A tryptophan on a loop of the target, a bacterial PH domain-containing protein, is the landmark of this site, and helices 2 and 3 of an 86-residue minibinder gather around it. All structures and binding effects here are computed, not measured.

Target: MKSKVQLAPKEDIQLQSLVSTRRADDTLYGTYLATMTSRRIFAEDADGTLLFNYYLKDIDRAEVRESFWKGDGIRLLLHDGNDFVFKLMKDAIHEDAAAARRWVNTINQVLIIWRNQPTPRET

Starting binder: MNKEEKMARTIKRVATYAKGKIKRLGMEDLAGDVDEMLEGVADRLSFAADMNKNGSNEEIEKIFDEIEDIYIDKFDYFIEMEKAKR

Co-folded model of the target and the binder:
């Protein structure tokens, strides 16, 4: 599955994975492609329509959402107090919990780097 | 049988197996865990059906049977762990 989302200049893809989450209308789970770039995390359907799109600046942190029956996923905690959960897949059958942990670690490391960036020059 | 009916059939088979087992073992306090498991099954079947929407009925049924087997095995493991606690 290939992303159809147009990226900004110098926006680089860092992570990509199949994702399982509920459709926007909450009727059925669908197949989506999740992409983390240098600026955002988003998921798209086969037509390139965005299911979700969260800019890194709006994310407070990520964590693993553990679930024995539903599988381990990624929880994004947003600065506005909302959260969002999605689950990464290897294929039609198998969940990718290891990828979920890698994504959480990568997201949080990028956010730490963002927070430790030098403040704008006082001049 | 369409994909929705195949999904429902698979969910029903897992539900019948799991509910029957907790009833026979006197472990009906686990009904909430069975409900959560069935949500996971439905979510996994829905994802697999969408990913293989252009697949033949035979291909989709095989995938659904594999998912069923995974959950049955996982449920049996869960039950053995629960037995050890009691």
């Amino acid at each position: 599955m290939k992303s159809k989302v147009q990226l900004a200049p110098k926006e680089d893809i860092q992570l990509q994975s199949l994702v399982s989450t509920r459709r926007a209308d909450d009727t059925l789970y669908g197949t989506y492609l999740a992409t983390m770039t240098s600026r955002r995390i988003f998921a798209e359907d086969a037509d390139g329509t965005l299911l979700f799109n969260y800019y890194l600046k709006d994310i407070d942190r990520a964590e693993v959402r553990e679930s024995f029956w539903k599988g381990d996923g990624i929880r994004l905690l947003l600065h506005d107090g909302n959260d969002f959960v999605f689950k990464l897949m290897k294929d039609a059958i198998h969940e990718d919990a290891a990828a979920a942990r890698r994504w959480v670690n990568t997201i949080n490391q990028v956010l730490i780097i963002w927070r430790n960036q030098p403040t704008p020059r006082e001049t | 049988m369409n994909k929705e009916e195949k999904m429902a059939r698979t969910i029903k088979r897992v539900a019948t197996y799991a509910k029957g087992k907790i009833k026979r073992l006197g472990m009906e306090d686990l009904a909430g865990d069975v409900d959560e498991m069935l949500e996971g099954v439905a979510d996994r079947l829905s994802f697999a059906a969408d990913m293989n929407k252009n697949g033949s009925n035979e291909e989709i049924e095989k995938i659904f049977d594999e998912i069923e087997d995974i959950y049955i095995d996982k449920f049996d493991y869960f039950i053995e762990m629960e037995k050890a606690k009691r």

Helix 2 runs from that tryptophan, Trp69, across the target's strands at Tyr29 and Thr31. Helix 3 meets the target's loop residues Phe68, Trp69 and Ile93. Each step mutates the current lead, initially the starting binder.

Lys74→Leu replaces a helix 3 lysine that lies against the target's Phe68 and Trp69 and hydrogen-bonds to the Phe68 backbone. The mutation is predicted to render the binder far less potent at binding. No reliable bound arrangement emerges, perhaps because leucine cannot supply that hydrogen bond.

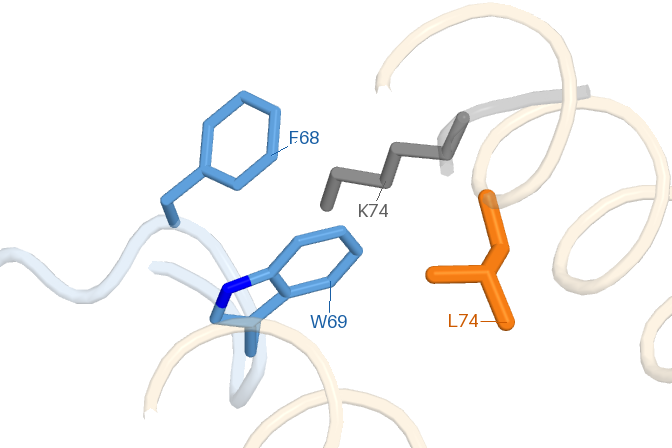
Lys74→Leu overlaid on the earlier pose, with the old side chain gray, the new one orange and target Phe68 and Trp69 blue. Throughout, dashed lines are the polar contacts of just the one model drawn; the text goes by what most predictions agree on, which may be fewer bonds.

Ala48→Ile enlarges a helix 2 residue touching the target's Ala92. This may leave the binder far weaker than the current lead, by prediction. Isoleucine still touches Ala92, but binder Ser46 and Met51 lose contacts, suggesting that the bulk displaces the helix.

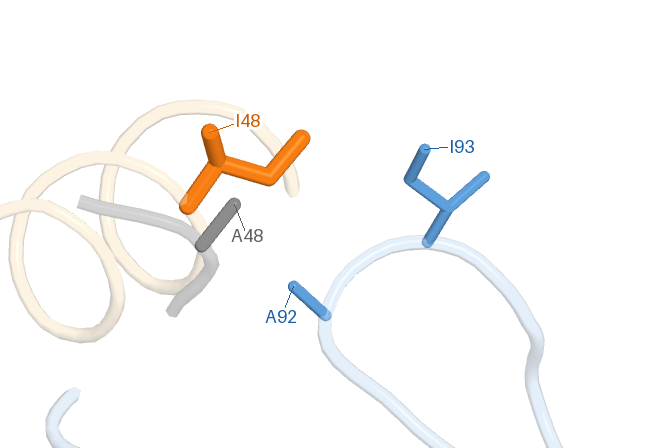
Ala48→Ile beside target Ala92 and Ile93.

Asp43→Leu, Met51→Lys and Glu66→Tyr come together. On the target, the aspartate hydrogen-bonds to Tyr29, the methionine touches Leu18, Asp91 and Ala92, and the glutamate, from helix 3, meets Ile93. The variant's computed affinity is much lower. It cannot be placed with confidence; a charge in methionine's largely nonpolar niche is one possible cause.

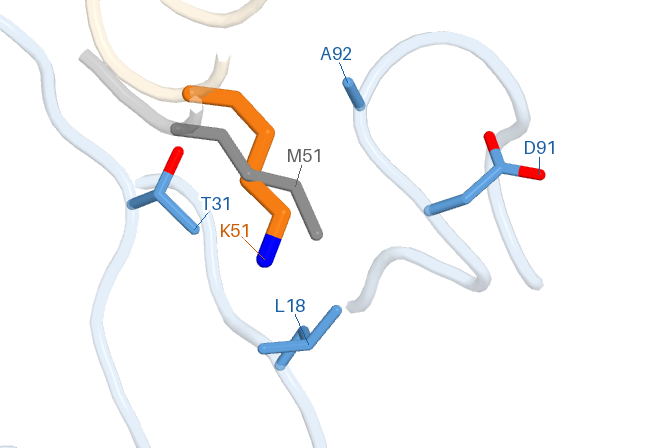
Met51→Lys among target Leu18, Thr31, Asp91 and Ala92.

Arg44→Tyr removes a helix 2 arginine that pairs with the target's Glu95 and bonds to its Ile93 backbone, but sits near its positive Lys87. Predicted binding is about unchanged. Tyrosine rests on Lys87 and Met89 and hydrogen-bonds to Glu95 of the target, apparently an even trade.

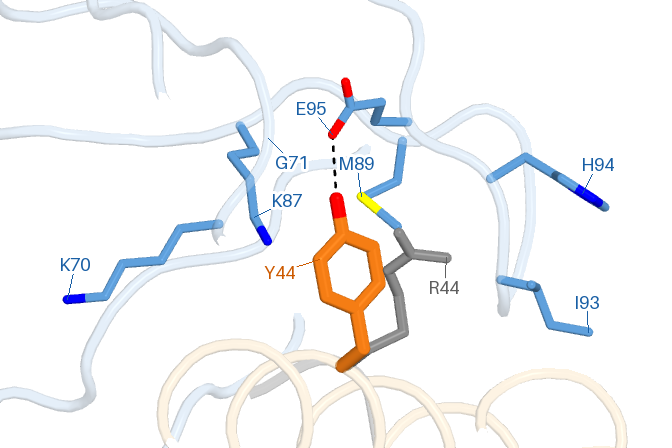
Arg44→Tyr near target Lys87, Met89, Ile93 and Glu95.

Asp43→Val, Lys74→Met and Phe75→Tyr alter residues contacting the target's Tyr29, its Phe68 and Trp69, and its Trp69, respectively. Together they are expected to make the binder far less potent. No dependable complex results. Lysine's hydrogen bond is again unavailable, though any of the mutations could contribute.

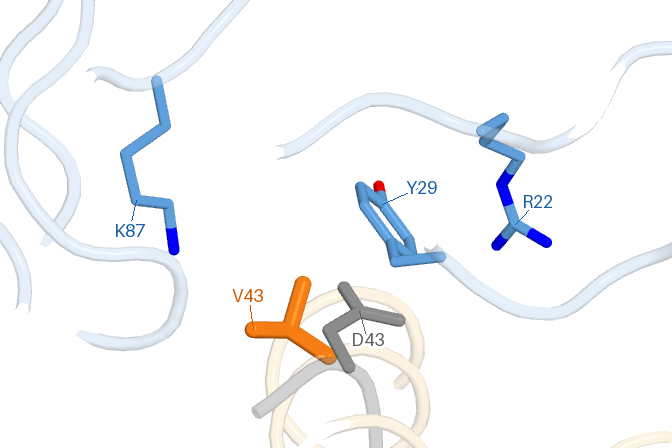
Asp43→Val near target Arg22, Tyr29 and Lys87.

Asp43→Val, Ser46→Tyr and Phe47→Trp all fall on helix 2. The first two positions hydrogen-bond to the target's Tyr29, while the phenylalanine covers its Ser20, Thr31, Met89 and Ala92. Modelled affinity seems much lower. Both bonds to Tyr29 disappear, as does binder Asp50's salt bridge to target Arg23; the larger rings may fit poorly against the strands.

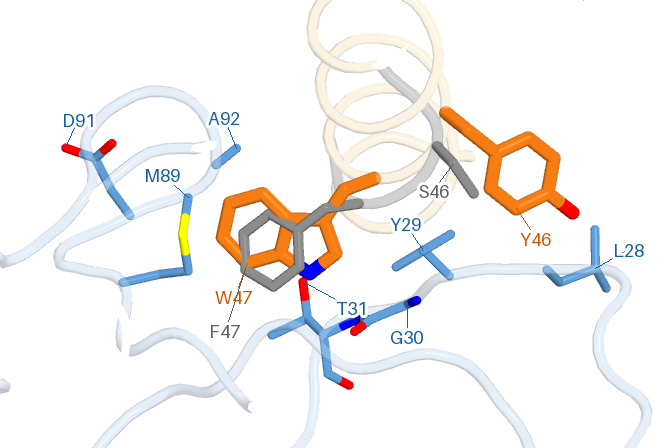
Phe47→Trp and Ser46→Tyr with target Leu28, Tyr29, Thr31 and Met89.

Gly40→Ala adds a methyl where helix 2 only grazes the target's Trp69 and Lys70. This renders the binder more potent in prediction, and the variant becomes the current lead. Alanine nestles against both residues, probably filling a gap while steadying the helix. Target Lys70 switches its salt bridge from binder Glu39 to Asp43, and binder Tyr71 and Tyr77 settle against the loop's aromatic rings.

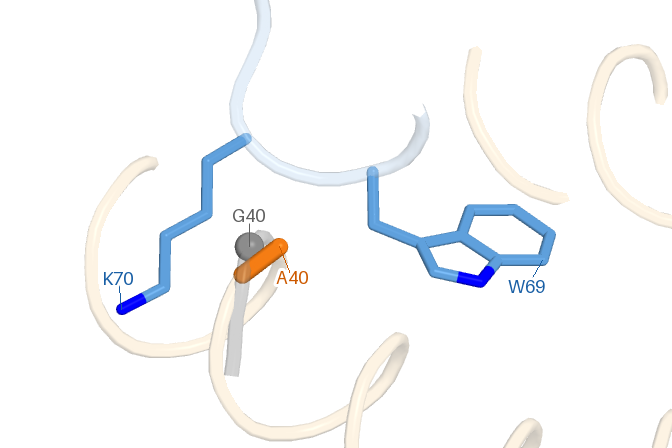
Gly40→Ala beside target Trp69 and Lys70.

The next step combines Asp43→Glu, Arg44→Asn and Glu66→Ile. On the target, the aspartate contacts Tyr29 and Lys70, the arginine engages Ile93 and Glu95 near Lys87, and the glutamate touches Ile93. Predicted binding is stronger, and all three are carried forward. Glu43 keeps the salt bridge and hydrogen-bonds to Tyr29, Asn44 bonds to Lys87, and Ile66 lies against Ile93. Longer reach, relief of charge repulsion and a better nonpolar match may each help, but their shares cannot be separated.

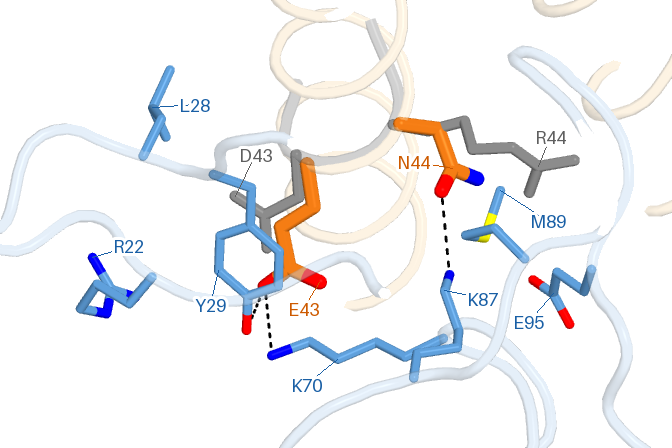
Arg44→Asn and Asp43→Glu with target Tyr29, Lys70, Lys87 and Glu95.

Glu5→Gln neutralizes a helix 1 residue with no lasting target contact. Computed affinity appears about the same, so the current lead stands. Glutamine likewise stays clear of the target, which probably explains the indifference.

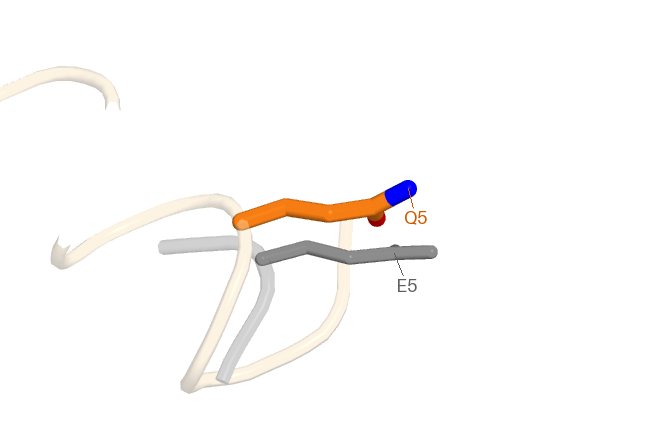
Glu5→Gln, with no target residue near enough to draw.

Met37→Leu, Phe47→His and Lys74→Phe change the methionine on the target's Trp69, the ring spanning its strands and Met89, and the lysine bonded to its Phe68 backbone. They render the binder far less potent in the model, with no trustworthy placement. A smaller, more polar ring at 47 and the missing lysine bond are both plausible causes.

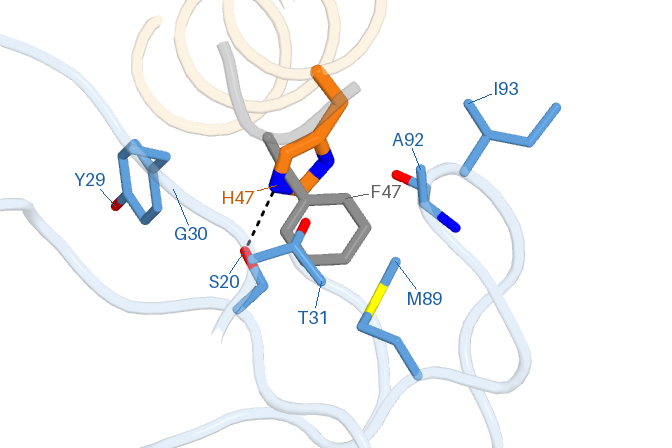
Phe47→His among target Ser20, Thr31, Met89 and Ala92.

Ile70→Gln changes a helix 3 residue that scarcely reaches the target's Ile93. It is expected to bind more tightly than the current lead, and takes its place. Glutamine hydrogen-bonds to the Ile93 backbone, which seems to outweigh contacts lost by binder Ala48, Asp50 and Ile63.

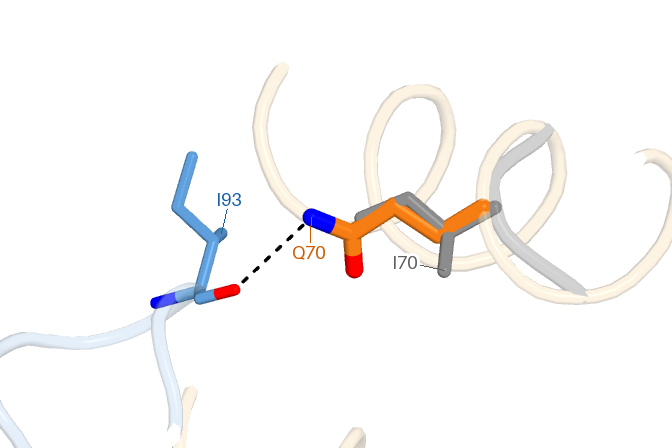
Ile70→Gln beside target Ile93.

Ser46→Gln, Asp50→His and Met81→Trp follow. On the target, the serine touches Leu28 and bonds to the Tyr29 backbone, the aspartate pairs with Arg23, and the methionine meets Phe68. Predicted affinity is much lower. Gln46 loses Tyr29, His50 keeps a bond to target Thr31 but lacks the salt bridge, and Trp81 makes no stable contact. Each loss may matter.

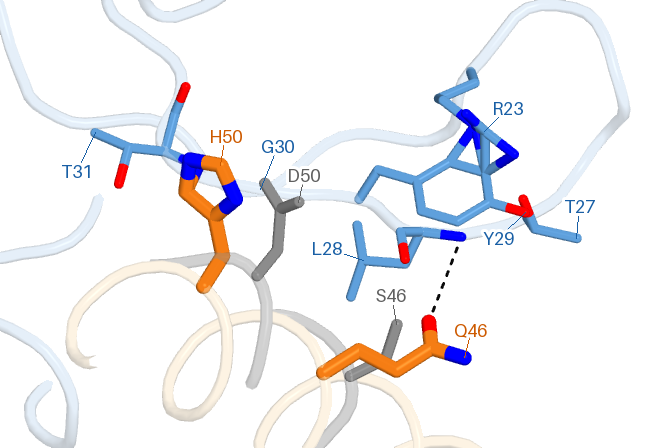
Asp50→His and Ser46→Gln with target Arg23, Leu28, Tyr29 and Thr31.

Tyr71→Met replaces a helix 3 ring that leans on the target's Trp69 and bonds to its backbone. The modelled binder is neither clearly more nor less potent, and the mutation is not kept. Methionine preserves the packing alone, suggesting that this hydrogen bond is dispensable.

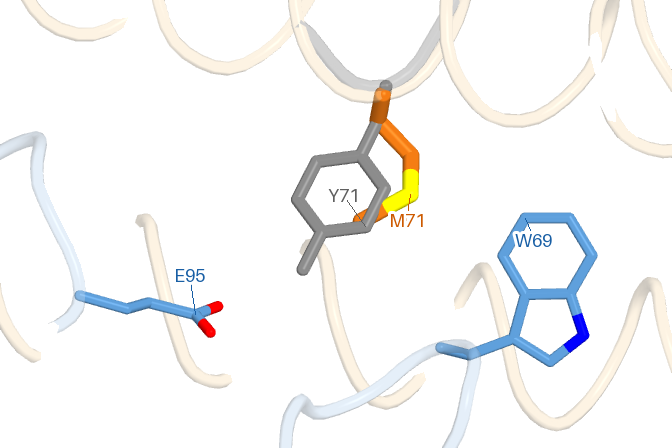
Tyr71→Met near target Trp69 and Glu95.

Glu43→Met removes an acid that rests on the target's Tyr29 and Lys70 and forms a salt bridge with the latter. By prediction, this leaves the binder less potent than the current lead. Methionine touches both residues but cannot pair with the lysine, so the charge appears to count.

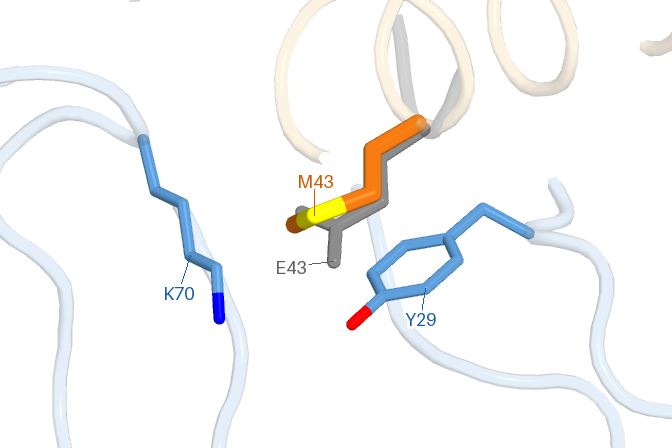
Glu43→Met beside target Tyr29 and Lys70.

Phe47→Tyr, Asn52→Leu and Lys74→Leu alter the ring over the target's strands, a helix 2 residue brushing its Ala92, and the lysine at its Phe68 and Trp69. Computed affinity is far lower, and no convincing bound structure appears. Lys74→Leu was damaging alone in the starting binder and may suffice here, leaving the other mutations unjudged.

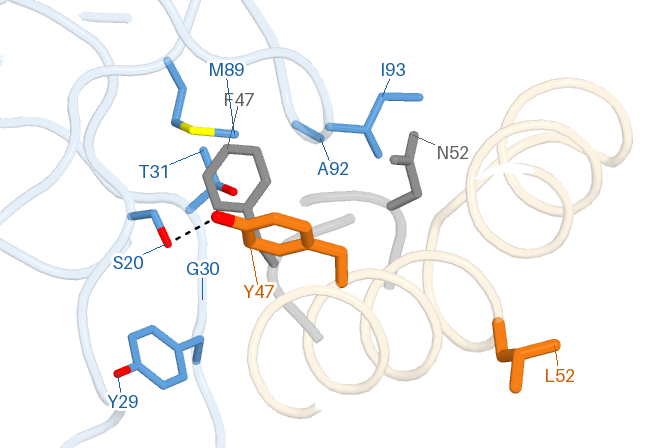
Phe47→Tyr and Asn52→Leu with target Ser20, Thr31, Met89 and Ala92.

Ser46→Ile replaces the serine that touches the target's Leu28 and Tyr29 and bonds to the Tyr29 backbone. It is predicted to render the binder far less potent. Isoleucine retains only the packing against Tyr29, while binder Asp50 loses its salt bridge and Gln70 its hydrogen bond. As with tyrosine and glutamine here, a larger side chain seems unable to reproduce serine's close fit.

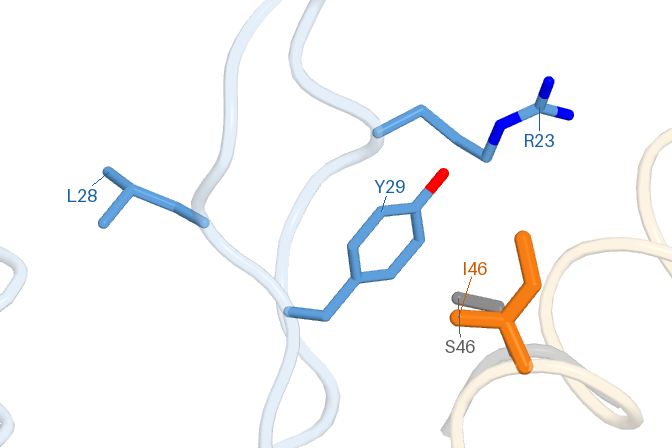
Ser46→Ile near target Arg23, Leu28 and Tyr29.

The best design overall carries Gly40→Ala, Asp43→Glu, Arg44→Asn, Glu66→Ile and Ile70→Gln. It is predicted to bind far better than the starting binder, with a confidently modelled interface.

Final binder: MNKEEKMARTIKRVATYAKGKIKRLGMEDLAGDVDEMLEAVAENLSFAADMNKNGSNEEIEKIFDIIEDQYIDKFDYFIEMEKAKR

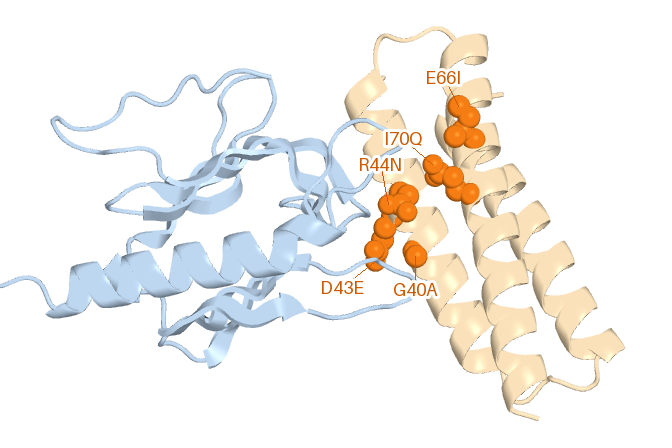
The final complex, with the target pale blue, the binder pale orange and the mutated side chains as orange spheres.

The predictions favor a binder that surrounds the target's Phe68 and Trp69 with nonpolar and aromatic side chains at 37, 71, 75, 77, 78 and 81, plus alanine at 40. They also favor Lys74, since every variant lacking it loses a reliable placement. Along helix 2, they favor an acid at 43 for target Lys70, a small hydrogen-bonding serine at 46, and Phe47 and Met51 over the strands, with Asp50 facing target Arg23, although those last three are tested only in combinations. Around target Ile93, the preferred design offers isoleucines at 66 and 67 and a glutamine at 70 that reaches the backbone. Position 44 tolerates neutral hydrogen-bonding residues beside target Lys87. The changes to avoid, on these predictions, are added bulk at 46 or 48, loss of the charge at 43, and a nonpolar replacement at 74.